# Tuning a minibinder against a streptococcal acetyltransferase

The starting design was a 64-residue minibinder built from strands and a helix, and modelling could not place it on its target with confidence. That target was a putative GNAT-family acetyltransferase from Streptococcus, possibly one domain of the full protein. All structures and binding effects here were computed, and none was measured.

Target sequence: MLYREIQDSDIERLEELYQKEKWTSFKSHMIQSLKDKSHWVIAEEDGNICGFARYITDGVLTVYLCELIVATDFRQQGIGRSLIQEIFSRHVGLRIDLASFNDDFYDRLSFRKIGSAYRNYGERNTDS

Starting binder: NEEKTFTKRIDHATITIIIKDGRSLILVKRDYDPEDDEMYKTNQKLRRYVERVLRENGLEYKAQ

Backbone model:
Amino acid sequence: MLYREIQDSDIERLEELYQKEKWTSFKSHMIQSLKDKSHWVIAEEDGNICGFARYITDGVLTVYLCELIVATDFRQQGIGRSLIQEIFSRHVGLRIDLASFNDDFYDRLSFRKIGSAYRNYGERNTDS
Amino acid sequence: NEEKTFTKRIDHATITIIIKDGRSLILVKRDYDPEDDEMYKTNQKLRRYVERVLRENGLEYKAQ
């Protein structure tokens, strides 16, 4: 298993992985726009993308894990754990924060619940 | 190729650097969850140690 940087040739396959997980907003154009504005770890074996992680960081304190996806056919092989460890190795001493949609998965990866996640899209055009 | 392992305790943390085939894996274990200020100070020492060990072994640490 190779853990590497994202390449332009990955975008179509990444879109397929996002769509299979019901993240339907991640079209190729969005992924291409995100490619150079985020950090990525791609898990690859024999030319197949087995999983990936996308994250952002301040380089000082925090990595924020945006998405972690393991392809269905490659699950239960420790790829999610290896992707997390690769991030830790690249960003020594920084913590990883995330908003969980699968608590059992992250509990098994030794993450601790520290609070709630909130999302705001800004003010609405309706009332004042 | 032979695997090299370096381990050092720095403050409340124990860092292990594993070098094999021109690649490195860096593992940090802590005695407890530190407060932000302690984590920041310790992380600076951890980074310096990583940079030194990798350089002495022909590698470069790229912080991102």

Each mutant was made from, and compared with, the best design up to that point, called the working design. Changes always refer to binder residues.

## 1. R23->F/I26->Q/L27->H/N43->Q

This mutant had lower predicted affinity than the starting design and was dropped. Three changes fell in the third strand, where two hydrophobic side chains became polar and an arginine became aromatic. The fourth lengthened an amide in the helix. Neither design had a reliable placement, so no contact could be blamed.

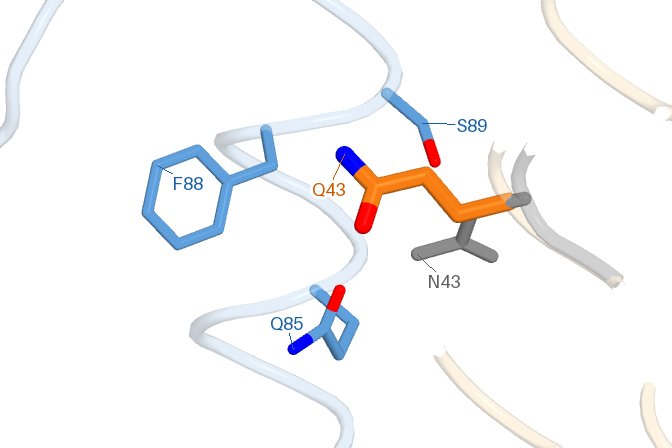
N43->Q near target Q85, F88 and S89, with the old binder laid onto the new pose, the old side chain gray, the new one orange and target residues blue. Only one of the repeated predictions is pictured each time, with dashes for its possible hydrogen bonds; the description keeps to bonds found in a majority of the models.

## 2. K20->R

Next came K20->R, which tended to leave predicted binding alone. It kept the positive charge on the second strand, and the arginine made no lasting contact with the target. The lysine stayed.

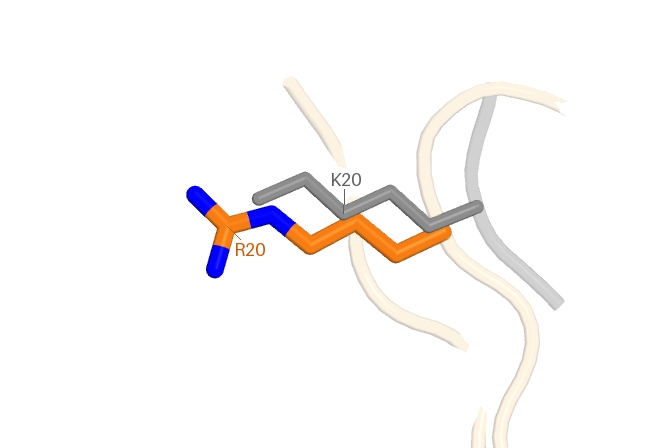
K20->R, with no target residue close enough to be drawn.

## 3. Y61->D

Per the model, Y61->D probably did not alter affinity, and it was not kept. Replacing an aromatic ring with a small acid in the C-terminal loop is a drastic swap, but with the binder's position uncertain, the tie said little about this site.

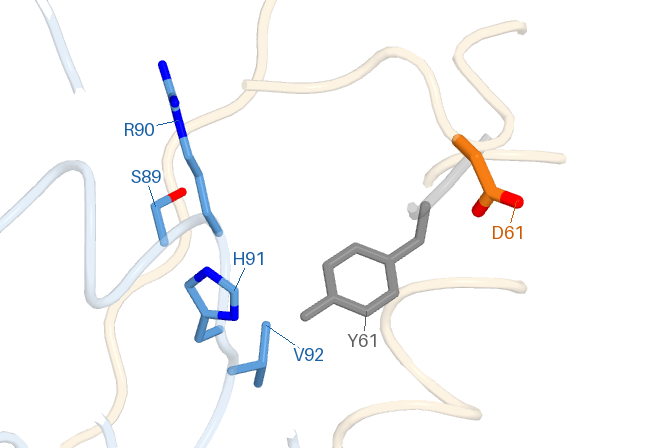
Y61->D with target S89, R90, H91 and V92.

## 4. D33->S

What D33->S did to predicted binding was reduce it. The serine removed a negative charge from the loop before the helix. That charge may have been useful, though neither model was dependable enough to show a partner. D33 was retained.

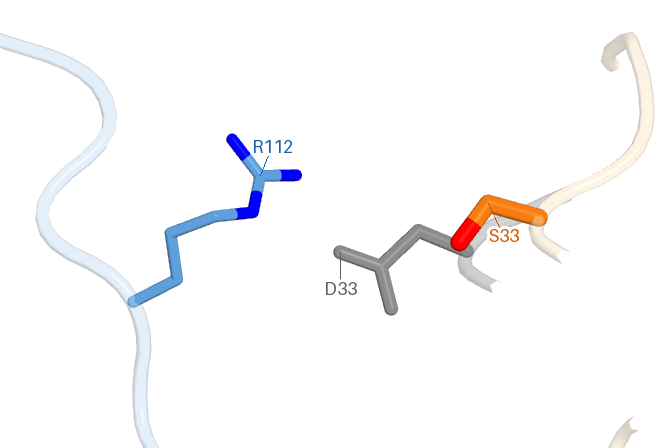
D33->S with target R112.

## 5. N43->A

With N43->A, computed affinity was lower than for the working design. Alanine suits a helix but lacks the hydrogen-bonding amide of asparagine. The docking remained uncertain, leaving the cause open, and N43 stayed.

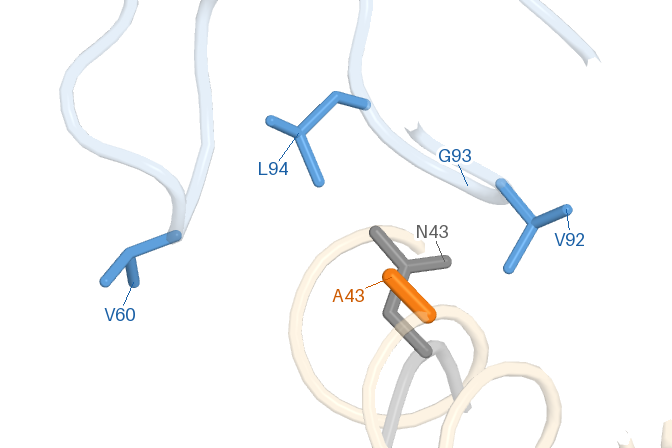
N43->A with target V60, V92, G93 and L94.

## 6. D36->W

The change D36->W tended to worsen modelled binding and was discarded. It put a bulky, uncharged ring in place of a small acid early in the helix. No trustworthy arrangement emerged to show whether size or charge mattered.

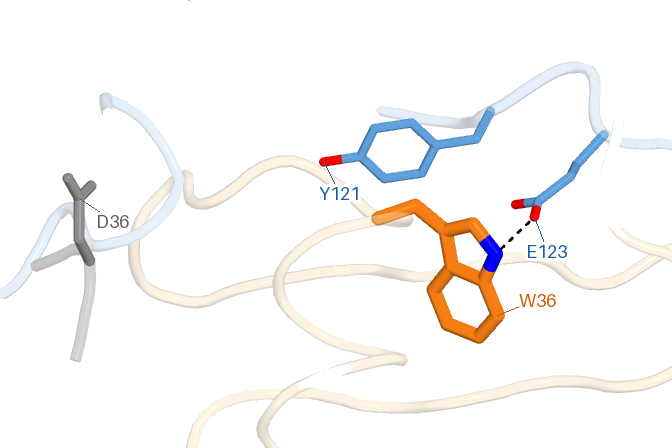
D36->W near target Y121 and E123, with the old binder laid onto the new pose.

## 7. S24->T/D33->W/Y40->W/Y61->S

According to the model, these changes probably lowered affinity. They added bulk to the third strand, the loop before the helix and the helix itself, while removing a ring near the C-terminus. The binder still had no clear position, the effects could not be separated, and none was kept.

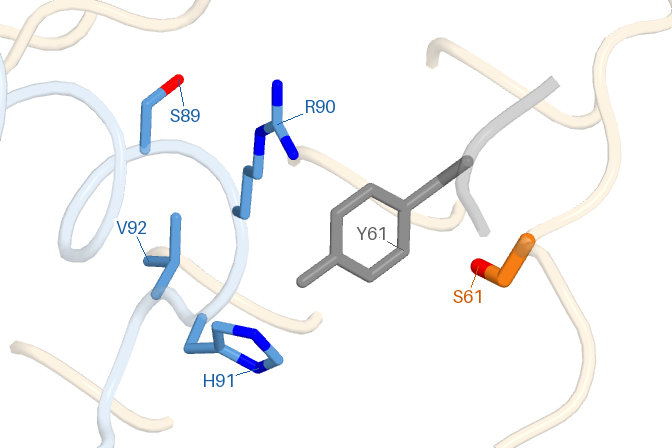
Y61->S with target S89, R90, H91 and V92.

## 8. R30->V/Y40->M/V50->R/K62->H

This combination reduced predicted binding, so the starting sequence remained the working design. The third strand lost a positive charge, the helix lost a ring and gained a charge, and a loop lysine became histidine. Again there was no dependable interface to explain the result.

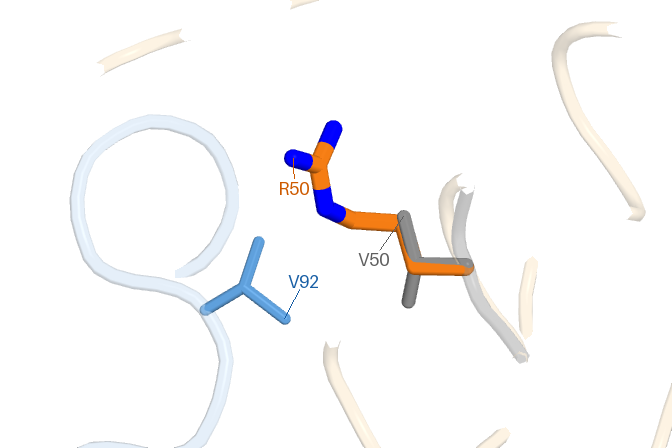
V50->R near target V92, with the old binder laid onto the new pose.

## 9. D36->E

The D36->E mutant had higher predicted affinity and became the working design. The binder now took up a defined position, with E36 in its helix lying against target L61 and forming a salt bridge with target R95.

Glutamate carries the same charge as aspartate on a side chain one methylene longer. That extra reach plausibly let it meet the arginine while its nonpolar stem touched the leucine. Tryptophan, tried here earlier, offered size without the charge.

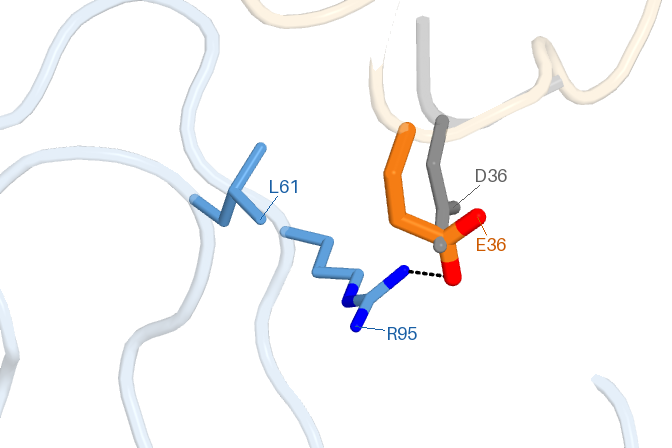
D36->E with target L61 and R95.

## 10. L25->M/Y49->E/A63->L/Q64->Y

Together, these changes tended to improve modelled binding, and all four were carried forward. At the binder's C-terminus, Q64 had hydrogen-bonded to target E5, whereas Y64 rested against target R90. A tyrosine ring offers a broad surface for an arginine side chain. Binder K62 also gained a salt bridge with target E5, while binder R47 lost a hydrogen bond to the backbone of target G59.

In the third strand, M25 leaned on target Q85 as leucine had. Position 49 in the helix had no persistent contact either way, and L63 gave up alanine's faint touch on target R90. This mutant alone could not assign credit to any one change.

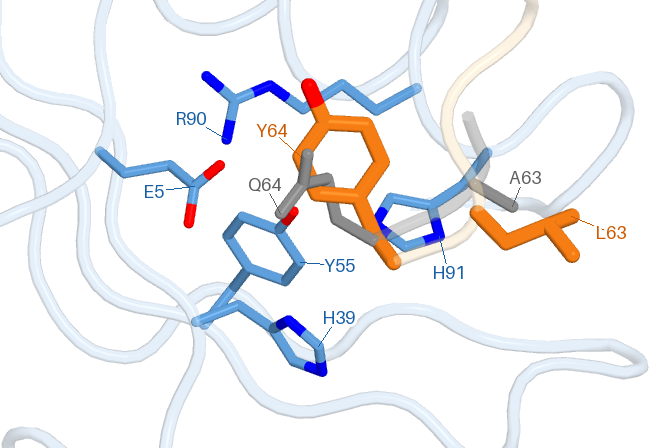
Q64->Y and A63->L with target E5, H39, Y55, R90 and H91.

## 11. K20->R/D33->E/K41->Q/Y64->Q

Per the model, this set probably lowered affinity by a large margin, and it was rejected. Positions 20 and 41 had no stable target contact before or after, and E33 preserved the salt bridge that D33 made with target R112. Q64 traded the ring's packing on target R90 for a hydrogen bond to target H39 and contact with target H91.

Elsewhere, binder M39 came away from target R95, and binder R47 gained hydrogen bonds to the backbone of target G59 and V92. The added bonds apparently did not offset the losses, whose source was unclear with four simultaneous changes.

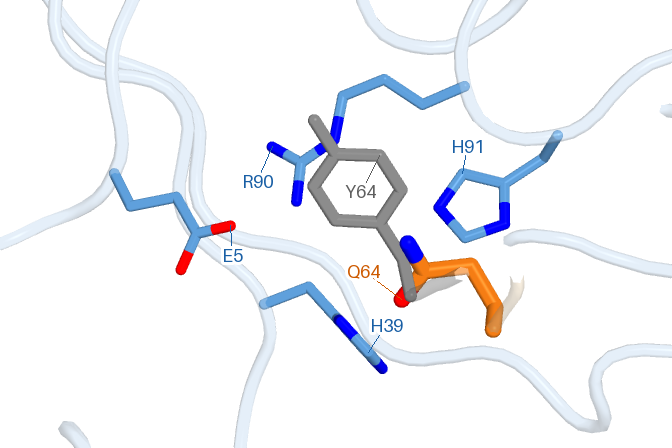
Y64->Q with target E5, H39, R90 and H91.

## 12. K20->R

On its own, K20->R did essentially nothing to predicted binding and was not adopted. Neither side chain engaged the target consistently, which made this change an unlikely cause of the preceding drop.

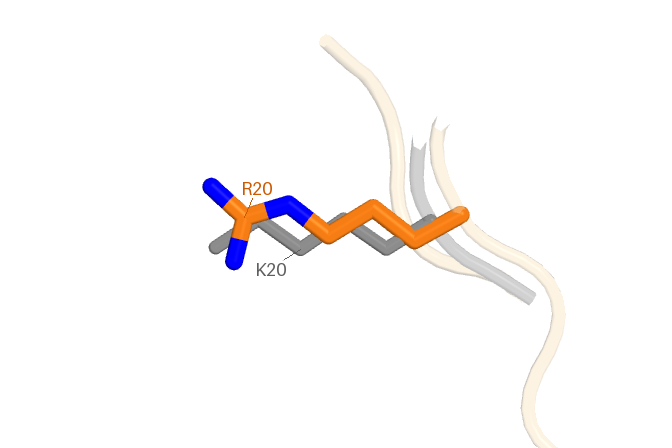
K20->R, with no target residue near enough to appear.

## 13. Y64->Q

With Y64->Q alone, computed affinity was lower than for the working design. Tyrosine had packed against target R90, but glutamine only grazed target H39, R90 and H91. The salt bridge from binder K62 to target E5 also disappeared.

This suggested that the ring helped hold the tail in place. The loss was smaller than in mutant 11, so the other changes there may have contributed too. Y64 stayed.

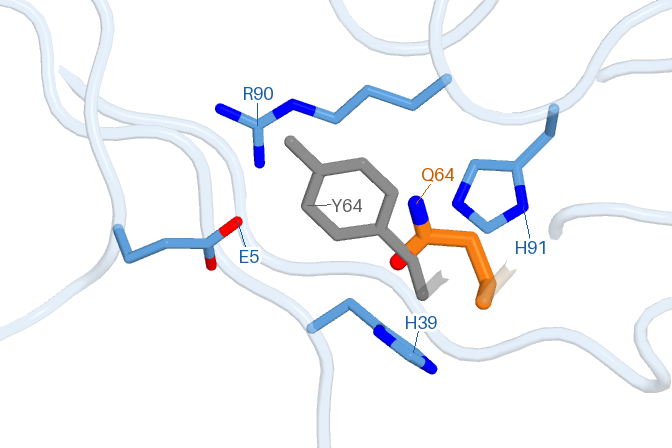
Y64->Q beside target E5, H39, R90 and H91.

## 14. S24->P

The change S24->P tended to improve predicted binding and was carried forward. Both serine and proline only brushed target S89, so the local contact did not explain the gain. Farther away, binder Y61 gained a hydrogen bond to target E86 and packed against target E86 and S89, while the bridge from binder K62 to target E5 was lost.

Proline restricts the backbone. Here, in the third strand, it may have favored a shape that seated the binder better against the target helix bearing E86 and S89.

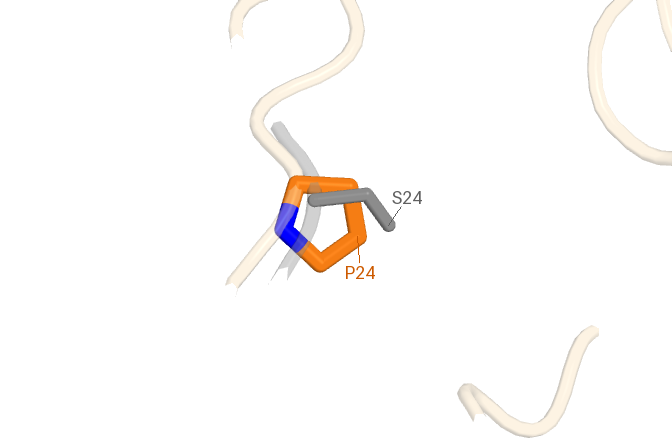
S24->P, with no target residue close enough to be drawn.

## 15. Y64->Q

In this background, the model indicated that Y64->Q probably lowered affinity, so tyrosine was retained. Y64 now hydrogen-bonded to target E5, lay against target H39, R90 and H91, and made a backbone-to-backbone hydrogen bond with R90.

Glutamine kept that backbone bond and the packing on R90 and H91, but lost E5 and H39. Binder L63 gained contact with target V92, while binder Y61 stopped packing on target E86. The smaller side chain seemed unable to span everything the tyrosine reached.

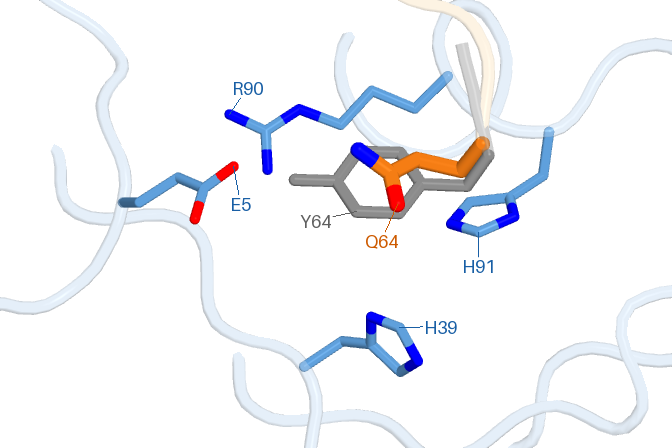
Y64->Q among target E5, H39, R90 and H91.

## 16. P34->E

The effect of P34->E was to reduce predicted binding, and the proline stayed. Neither residue held a contact with the target, so contacts gave no explanation. One possibility is that proline stiffened the loop between binder D33 and E36, both of which formed salt bridges with target arginines.

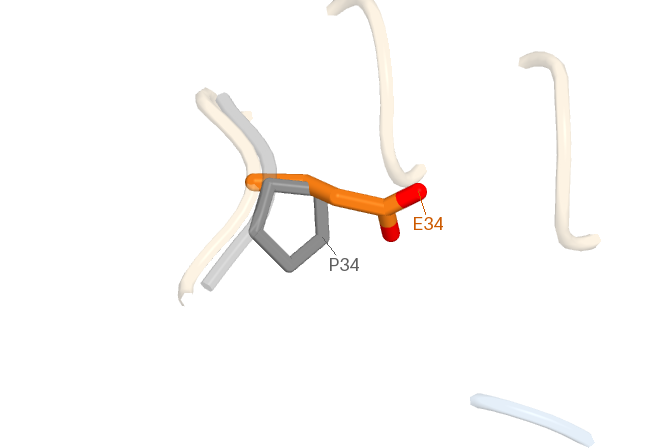
P34->E, with no target residue near enough to appear.

## 17. R23->W

For R23->W, predicted affinity was higher, and the mutant became the working design. In the third strand, R23 had formed a salt bridge with target E86. Tryptophan replaced it with a hydrogen bond and packing against the same residue.

The indole NH can donate a hydrogen bond to a carboxylate while the ring covers the glutamate's nonpolar stem. That combination may have been worth more than an ion pair on a flexible side chain.

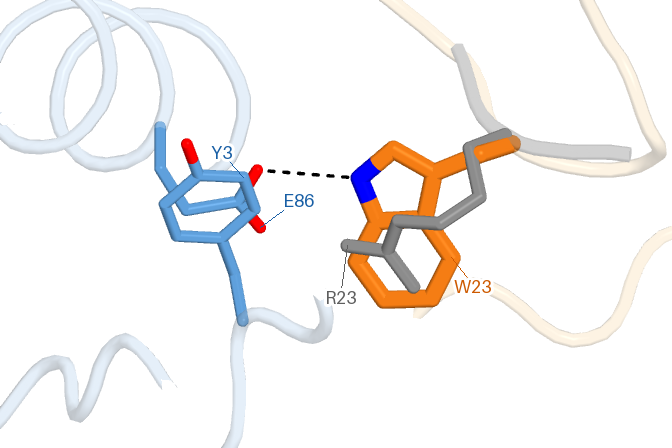
R23->W with target Y3 and E86.

## 18. Y64->Q

Made alongside W23, Y64->Q tended to worsen modelled binding greatly and was rejected. The tyrosine's hydrogen bonds to target E5 and the R90 backbone vanished, and its packing on target H39, R90 and H91 dwindled to glancing contact.

Binder W23 and Y61 both lost their packing on target E86, and Y61 lost its hydrogen bond there too. The terminal ring therefore appeared to support the neighboring contacts as well as its own.

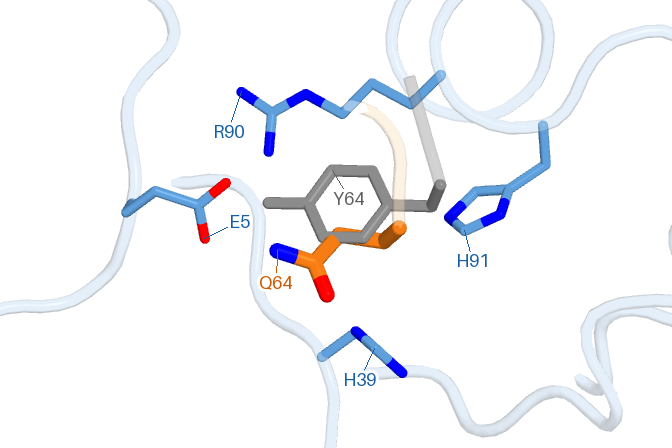
Y64->Q next to target E5, H39, R90 and H91.

## The resulting design

The best design overall was mutant 17, carrying R23->W/S24->P/L25->M/D36->E/Y49->E/A63->L/Q64->Y. Its predicted binding was far better than that of the start, and its interface was modelled with confidence.

Final binder: NEEKTFTKRIDHATITIIIKDGWPMILVKRDYDPEEDEMYKTNQKLRREVERVLRENGLEYKLY

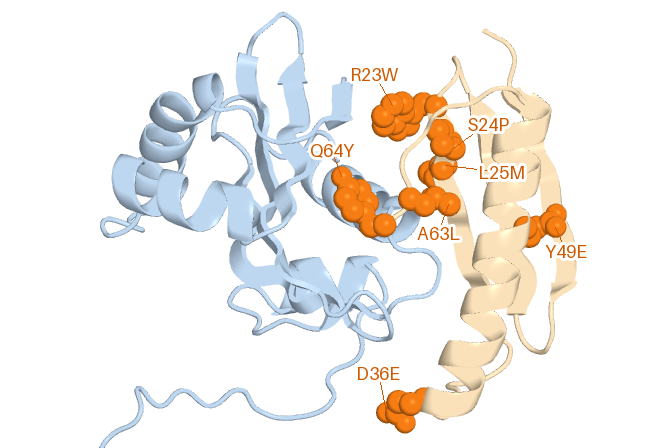
The whole final complex, with the target pale blue, the binder pale orange and side chains that differ from the start shown as orange spheres.

## What this target wants from a binder

The predictions favored aromatic side chains able to both pack and hydrogen-bond around the target's Q85–R90 helical stretch and the following loop. Binder W23 and Y61 did both at target E86, and Y61 also reached S89 and R90. Y64, the best-tested choice, linked target E5, H39, R90 and H91, with binder K62 again bridging to E5.

They also favored acids facing the target's arginines: a glutamate at binder position 36 for R95, and D33 for R112. Proline was preferred at binder positions 24 and 34, perhaps for its effect on backbone shape.

The remaining contacts were not tested singly in a well-placed binder. Binder M25 met target Q85, while I26 lay against target S89 and V92 and made backbone hydrogen bonds to Q85 and S89. Binder M39, Y40 and V50 supplied nonpolar surface for target L61, V60 and V92, respectively. Binder R30 and N43 hydrogen-bonded to the backbone of target G93.

The predictions argued most consistently against glutamine at binder position 64, and also against glutamate at 34. Serine at 33, tryptophan at 36 and alanine at 43 were disfavored too, though only while the binder's placement was uncertain. Exchanging lysine for arginine at position 20, away from the interface, offered no predicted benefit.